# Designing a minibinder against a Streptomyces thioesterase

The target was a thioesterase from Streptomyces, possibly one domain of a larger protein. Its binding site combined a strand, a neighboring helical surface and the loops around them.

Target sequence: MATRRSYWAPLRSRIGDVDSNQHVNFIALATWYDEAVAAFTLDTIGTPVGGSVPDLPPWSYQIQYLGEVTYPGNYEVALTVRSVDTGSVHYELGVFRSGTCLGVADAIGPPGKLRASH

The starting design was a minibinder of 92 residues: SPITRTIDFGALEDEGRRPGAFRRLMEQVRDVMRENGVPEAEYERLLRLAERELDRIEERIRRGVSPRAAVYRQLNVVFDEFMKLVRAARAQ

Here is the predicted structure of the unmutated complex.
């Protein structure tokens, strides 16, 4: 049985990600998931497309907060490809600090192989 | 207690689909605020803020900002306020 392996990306919270109480709001968290998807795409394809990789982010996210994400802080974002269809990819994502899951997401986006044609 | 959101960034980035996607997003926001005891008047105030930020998405795209960047920037303003209201209600 083929084992699905998680891709892990380290991320640091940034001052621009936070609300006035030093918490990362869920829109900012979506940008972290976009970063993880972009990093995964680059590593998987092995050839960056002249700065145009960000034009392939997931179309939609279903995001669930499980715990507070704060600034400052060092986090890890895990990504697993759950399924690949003809026109879409389903990602499972999570954000962790010291092994504790603070949030999860399901993302639907373009297949990573259909980038840069524009 | 977990808060769940579905955000259709593709639809929010598209002029023709944006109004429907915005309405669906704000319906989810309203439901969470209600579940957390946030008064309806605060939702109405947040909705007016969100409508202004939606107009700014359109303006920024016309000026050449990428659609995803415009959506992120303006929705971040809305959800900063949303989270403040929910946290304040939960602290009661």
């Amino acid at each position: 049985m083929a084992t699905r392996r998680s891709y892990w990306a380290p991320l640091r919270s940034r001052i621009g990600d936070v609300d006035s109480n030093q918490h990362v709001n869920f829109i900012a968290l979506a940008t972290w998931y976009d970063e993880a998807v972009a990093a995964f795409t680059l590593d998987t394809i092995g050839t960056p497309v002249g700065g145009s990789v960000p034009d392939l982010p997931p179309w939609s996210y279903q995001i669930q907060y499980l715990g507070e994400v704060t600034y400052p802080g060092n986090y890890e974002v895990a990504l697993t490809v759950r399924s690949v269809d003809t026109g879409s990819v389903h990602y499972e994502l999570g954000v962790f600090r010291s092994g504790t899951c603070l949030g999860v997401a399901d993302a639907i986006g373009p297949p990573g192989k259909l980038r840069a044609s524009h | 207690s977990p808060i769940t959101r579905t955000i259709d960034f593709g639809a929010l980035e598209d002029e023709g689909r944006r109004p429907g996607a915005f309405r669906r997003l704000m319906e989810q926001v309203r439901d969470v605020m209600r579940e957390n005891g946030v008064p309806e008047a605060e939702y109405e105030r947040l909705l007016r803020l969100a409508e202004r930020e939606l107009d700014r998405i359109e303006e920024r795209i016309r000026r050449g900002v990428s659609p995803r960047a415009a959506v992120y920037r303006q929705l971040n303003v809305v959800f900063d306020e949303f989270m403040k209201l929910v946290r304040a209600a939960r602290a009661q």

All structures and outcomes here were computed rather than measured, so every effect on binding should be read as a prediction.

The binder's strand paired with the target strand running from W59 to Y65. Its fourth helix lay across target F26, I27, A30, T31 and D34 and extended to the loop carrying D19 to N25. Each variant made one or more swaps in the incumbent, the best design up to that point, and was compared with it.

## The ends of helix 4 and the start of helix 1

K84→Y left predicted binding about the same. The binder's lysine had hydrogen-bonded to target S20, whereas the tyrosine only grazed N21, and binder D80 picked up a hydrogen bond to target N25. The bond to S20 was apparently either minor or compensated. The starting design remained the incumbent.

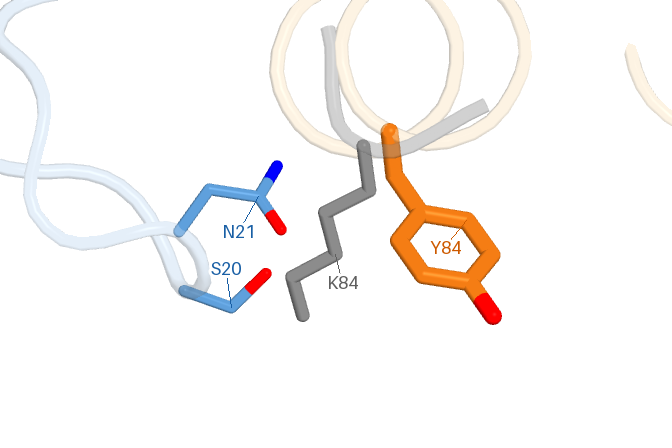
K84→Y beside target S20 and N21, with the old side chain in gray, the new one in orange and target residues in blue. Here and below, any dashes link polar atoms that lie close in one sampled model; the discussion ignores those that don't recur across predictions.

With R68→H, the binder was predicted to bind far more weakly, and the swap was dropped. The arginine had formed a salt bridge with target D34, packed against P57 and hydrogen-bonded to the backbone of P58. The variant could not be placed reliably on the target, but histidine is shorter and usually neutral, so it probably could not link the acid to the loop as arginine had.

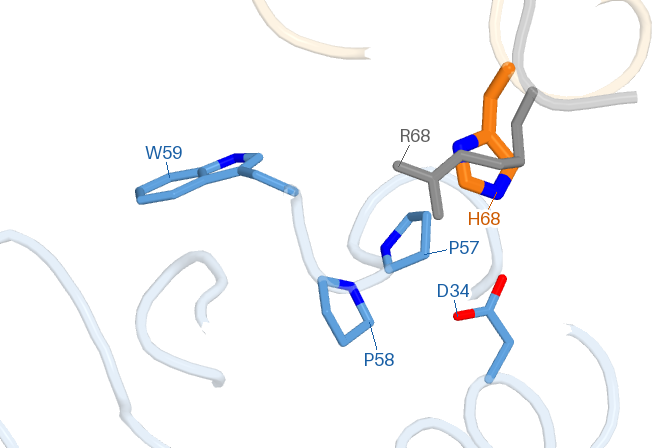
R68→H laid onto the earlier design's pose, with target D34, P57, P58 and W59.

The predicted effect of F9→D was strongly negative. Binder F9 had rested against target A30 and Y61 while its backbone bonded to W59. No dependable binding mode emerged for the aspartate variant. A likely reason was that it replaced a large nonpolar ring with a small charged group, which is costly to shield from water. The phenylalanine stayed.

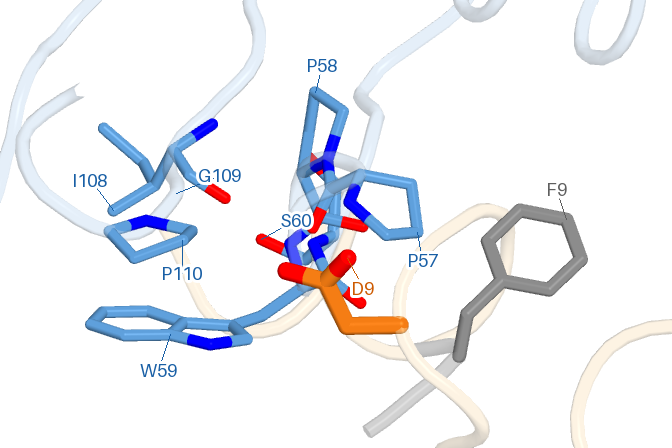
F9→D laid onto the earlier design's pose, with target P57 to S60 and I108 to P110.

## Around target N25, F26 and the P57 loop

The N76→F variant was predicted to bind far more tightly and became the incumbent. The binder's asparagine had offered a hydrogen bond to target N25. The phenylalanine packed against both D17 and N25, and a hydrogen bond to N25 was still present through the backbone. Even polar residues present surface that a flat ring can cover, and this added packing plausibly accounted for the gain.

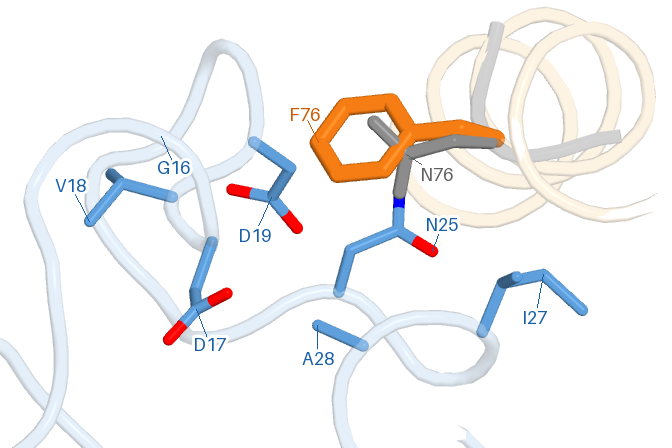
N76→F among target G16 to D19, N25, I27 and A28.

F79→L had a negative predicted effect and was not kept. The binder's phenylalanine had spanned target F26 and I27, but leucine reached only I27. Binder F9 and F76 gained contact with I27, while binder R87 lost its salt bridge to target E68. The extra packing on I27 seemingly did not make up for losing the contact between two aromatic rings.

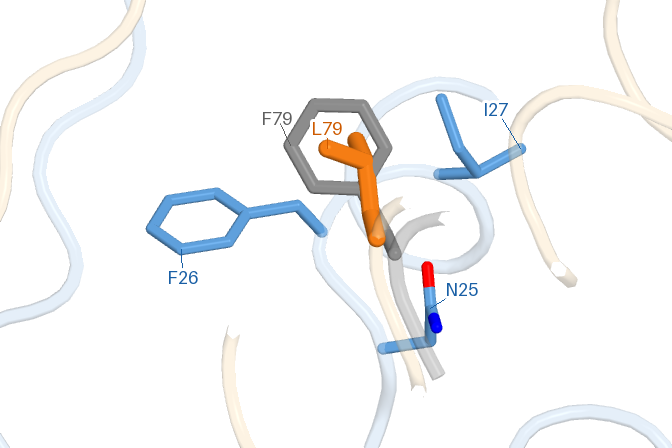
F79→L beside target N25, F26 and I27.

R68→T was predicted to make binding much weaker, so the arginine remained. The model gave no trustworthy placement for this variant. Threonine can form hydrogen bonds, but it is short and uncharged, and was unlikely to reproduce the salt bridge to target D34 or reach the backbone of P58.

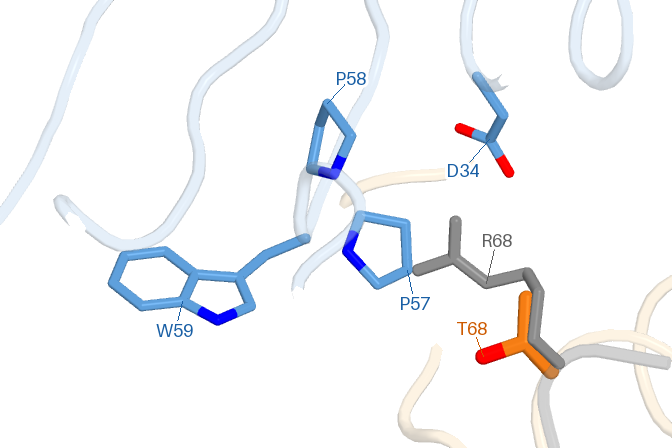
R68→T laid onto the earlier design's pose, with target D34, P57, P58 and W59.

For R68→Y, the predicted effect was large and negative. Its position on the target was also uncertain, and it was set aside. Tyrosine offered bulk and a hydrogen-bonding tip, so size alone did not appear to be enough. Like histidine and threonine, it lacked the flexible, positively charged side chain that had joined target D34 to the P57–P58 loop.

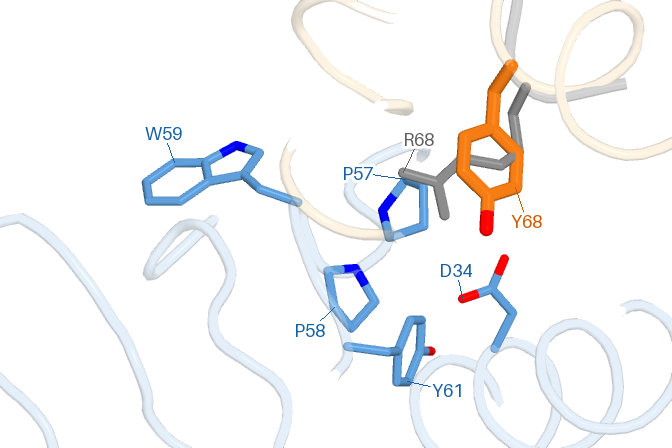
R68→Y laid onto the earlier design's pose, with target D34, P57, P58, W59 and Y61.

## The binder's strand and the target's helical face

I3→K made no appreciable difference to predicted binding, and the incumbent stood. The binder's isoleucine had packed on target F26 and made a backbone hydrogen bond with Y65, whereas lysine merely brushed I63 and Q64. Binder F76 gained contact with target D19, and binder R87 lost its salt bridges to D19 and E68. That so much could change with little effect suggested that neither this end of the strand nor those bridges contributed heavily.

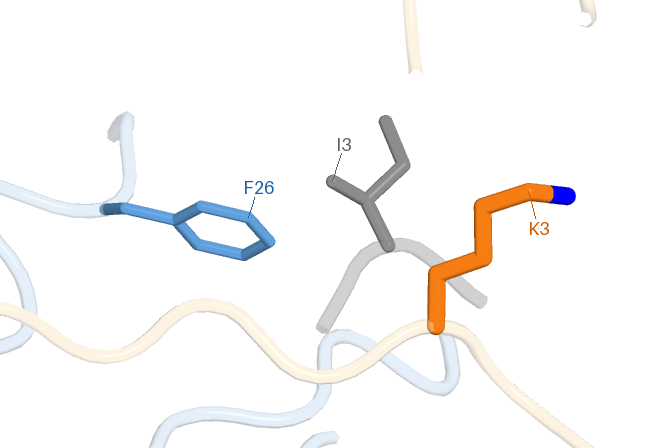
I3→K near target F26.

The double swap F22→L/Y72→K was predicted to bind more tightly, and both changes were carried forward. Binder position 22, in the second helix, had no lasting contact with the target before or after. Binder Y72 had packed on target I27, A30, T31 and D34 and hydrogen-bonded to D34. The lysine kept the packing on I27 and T31, hydrogen-bonded to T31 and formed a salt bridge with D34, while binder R87 lost its bridge to target E68. A positive charge beside D34 made chemical sense, but neither swap was tested alone, so the gain could not be assigned to either.

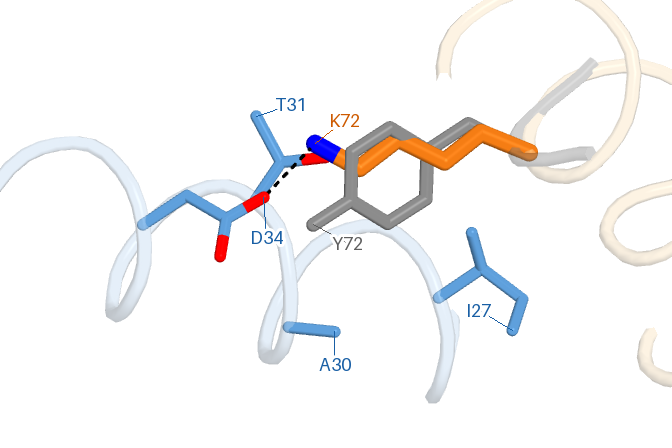
Y72→K against target I27, A30, T31 and D34.

After L75→V, the binder was predicted to bind more weakly, and leucine was retained. Both side chains packed on target I27, so the contacts did not explain the loss. Valine is shorter and less favorable in a helix, and either property might have mattered.

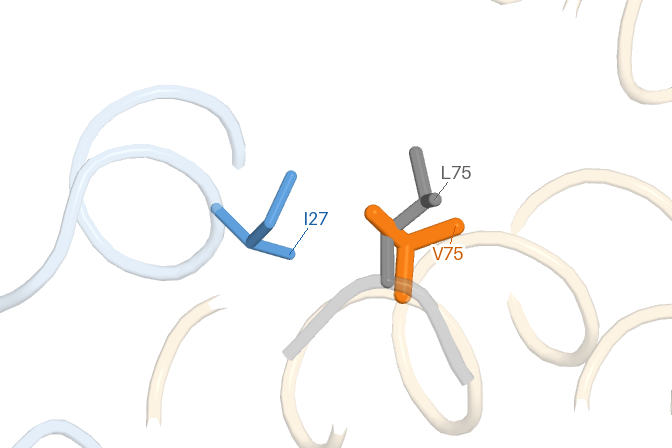
L75→V next to target I27.

The predicted effect of F9→L/R68→S was strongly negative, and neither swap was adopted. Binder L9 kept the backbone bond to target W59 and the packing on Y61, but no longer touched A30. Binder S68 made no persistent contact, giving up target D34, P57 and P58, and binder K72 lost its hydrogen bond to target T31. Given the earlier swaps at position 68, losing the arginine could have been sufficient, which left the cost of leucine at position 9 unknown.

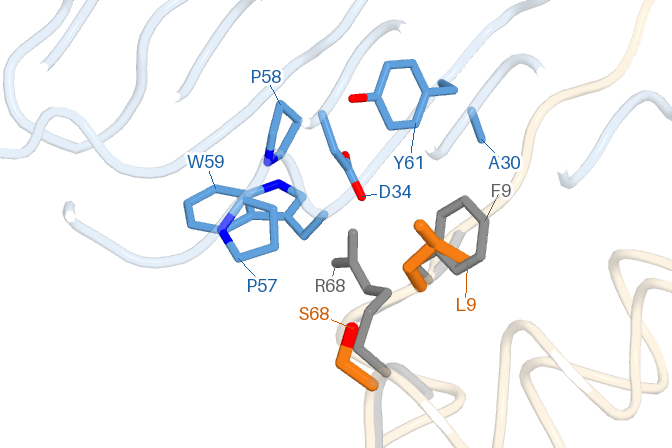
F9→L/R68→S with target A30, D34, P57, P58, W59 and Y61.

I7→A/L75→A was predicted to bind much more weakly and was discarded. Binder I7 had made a backbone hydrogen bond with target Y61, and binder L75 had packed on target I27. The variant had no reliable bound arrangement. Trimming two hydrophobic side chains may have loosened the interface or the binder's own core, but their shares could not be separated.

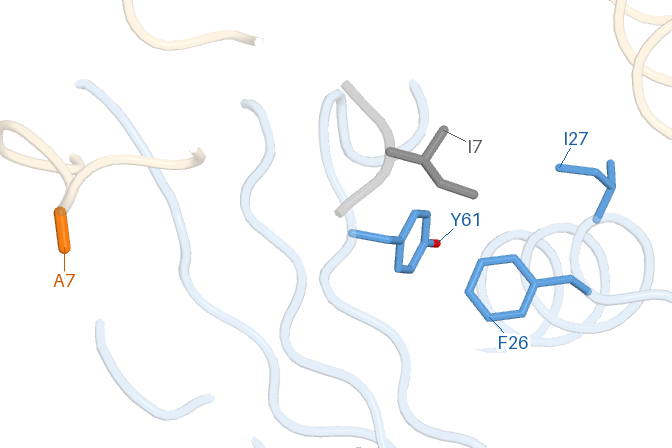
I7→A laid onto the earlier design's pose, with target F26, I27 and Y61.

With K72→S, predicted binding was essentially unchanged, and the lysine stayed. Serine gave up the salt bridge to target D34 and the hydrogen bond to T31, and lay only lightly against I27 and T31. Binder T4 gained a hydrogen bond to target Q64. The lysine's polar contacts therefore looked dispensable, suggesting that the earlier double swap may have owed more to removing the tyrosine or to F22→L.

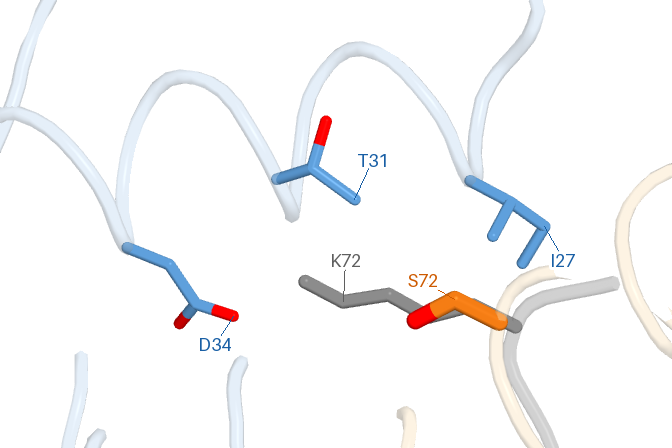
K72→S near target I27, T31 and D34.

F9→M/R68→Y had a large negative predicted effect and went no further. It replaced the ring that had packed on target A30 and Y61 along with the arginine that had bridged to D34, and the complex could not be modeled with confidence. Since R68→Y alone had already been very damaging, the variant said little about methionine at position 9.

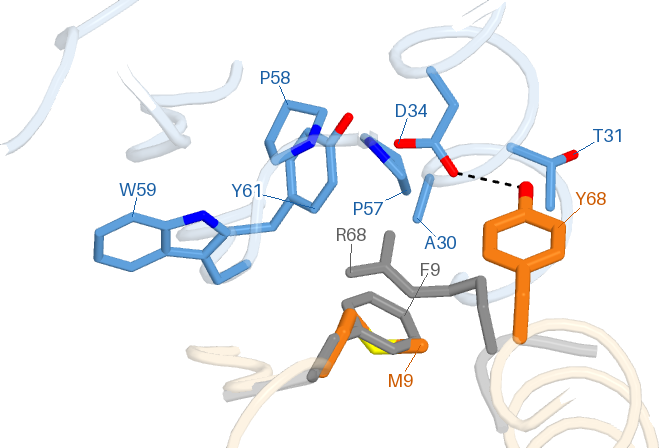
F9→M/R68→Y with target A30, T31, D34, P57, P58, W59 and Y61.

The F79→M variant was predicted to bind more weakly, leaving the incumbent in place. Like leucine before it, methionine kept contact with target I27 and lost F26. Two different nonpolar side chains had now missed the same partner, which suggested that this binder position needed the breadth of an aromatic ring.

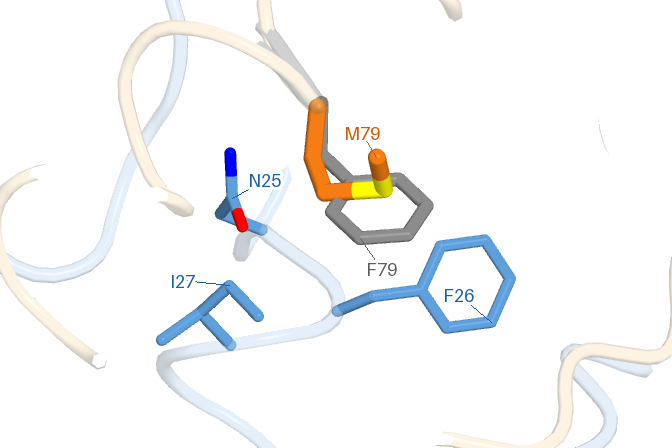
F79→M beside target N25, F26 and I27.

## The strand pairing and the D19–S20 loop

For R5→I, the predicted effect was positive, and the variant became the incumbent. In the preceding design, binder R5 had contributed only a backbone hydrogen bond with target I63. Isoleucine kept that bond and packed on F26. Binder T6 also gained packing and a hydrogen bond with target Q62, and binder M83 came against target Y65. A beta-branched, hydrophobic residue suits both a strand and an aromatic neighbor, so it may have seated the whole segment better.

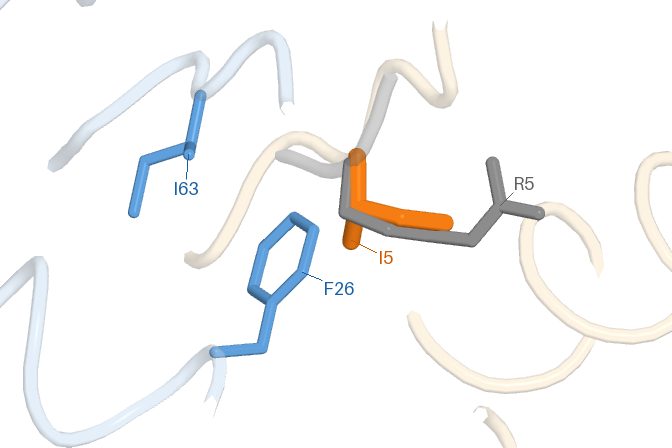
R5→I with target F26 and I63.

I3→V was predicted to bind about as tightly as the incumbent and was not taken up. Valine preserved the backbone bond with target Y65 and added packing on F26. Binder D80 and K84 gained packing on target S20 and N21, respectively, while binder M83 lost its packing on Y65 and binder R87 its hydrogen bond to it. As with lysine, position 3 appeared tolerant.

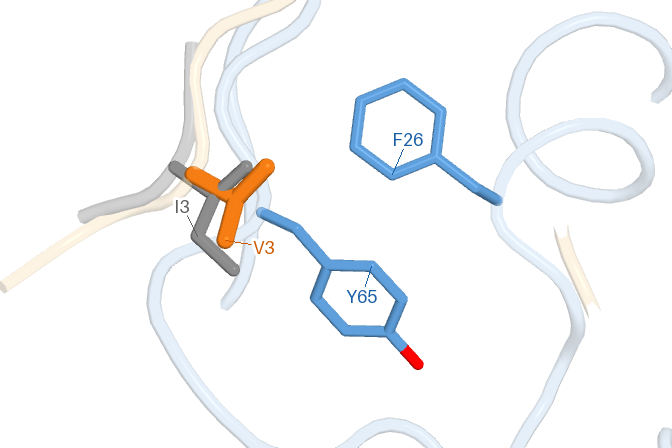
I3→V with target F26 and Y65.

The predicted effect of D80→Q was neutral, so the aspartate was kept. Binder D80 had sat close to the like charge of target D19, but had also hydrogen-bonded to the side chain and backbone of S20. Glutamine kept only the packing on D19. Relief of the repulsion and loss of the hydrogen bonds may have canceled out.

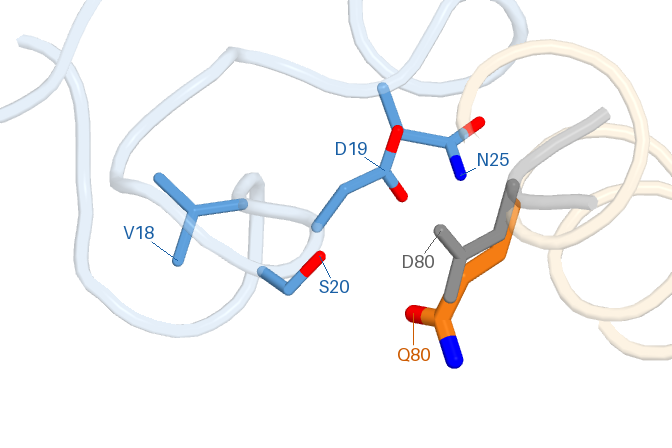
D80→Q beside target V18, D19, S20 and N25.

## What the predictions favor at this site

The best design carried R5→I/F22→L/Y72→K/N76→F. It was predicted to bind far more tightly than the starting design, and its interface was modeled with confidence.

Final sequence: SPITITIDFGALEDEGRRPGALRRLMEQVRDVMRENGVPEAEYERLLRLAERELDRIEERIRRGVSPRAAVKRQLFVVFDEFMKLVRAARAQ

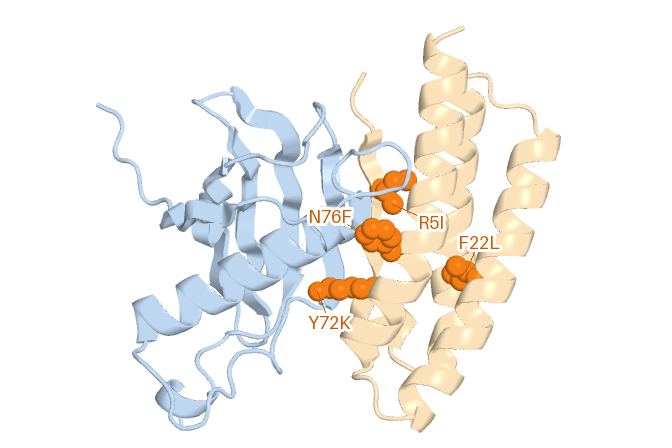
The final complex, with the target in pale blue, the binder in pale orange and the side chains that differ from the start as orange spheres.

The predictions favored a binder strand paired along target W59 to Y65, together with hydrophobic cover over F26 and I27. On the binder, that meant isoleucine at 5 and phenylalanine at 79 against target F26, and leucine at 75 against I27. Binder I7 also lay against F26, though its role was never isolated. Phenylalanine at 76, packed on target D17 and N25, gave the largest predicted gain. Arginine at 68 was favored for linking target D34 to the P57–P58 loop, and phenylalanine at 9 fitted against target A30 and Y61.

The changes to avoid were replacing binder R68, putting an acid at 9, shortening the side chain at 75 and exchanging the ring at 79 for an aliphatic chain. Binder positions 3, 80 and 84 tolerated the swaps tried, and 72 did about as well with serine as with lysine. Salt bridges to the same target residue thus had very different apparent value: the one from binder K72 to D34 could be given up, while every variant lacking R68 was predicted to bind far more weakly.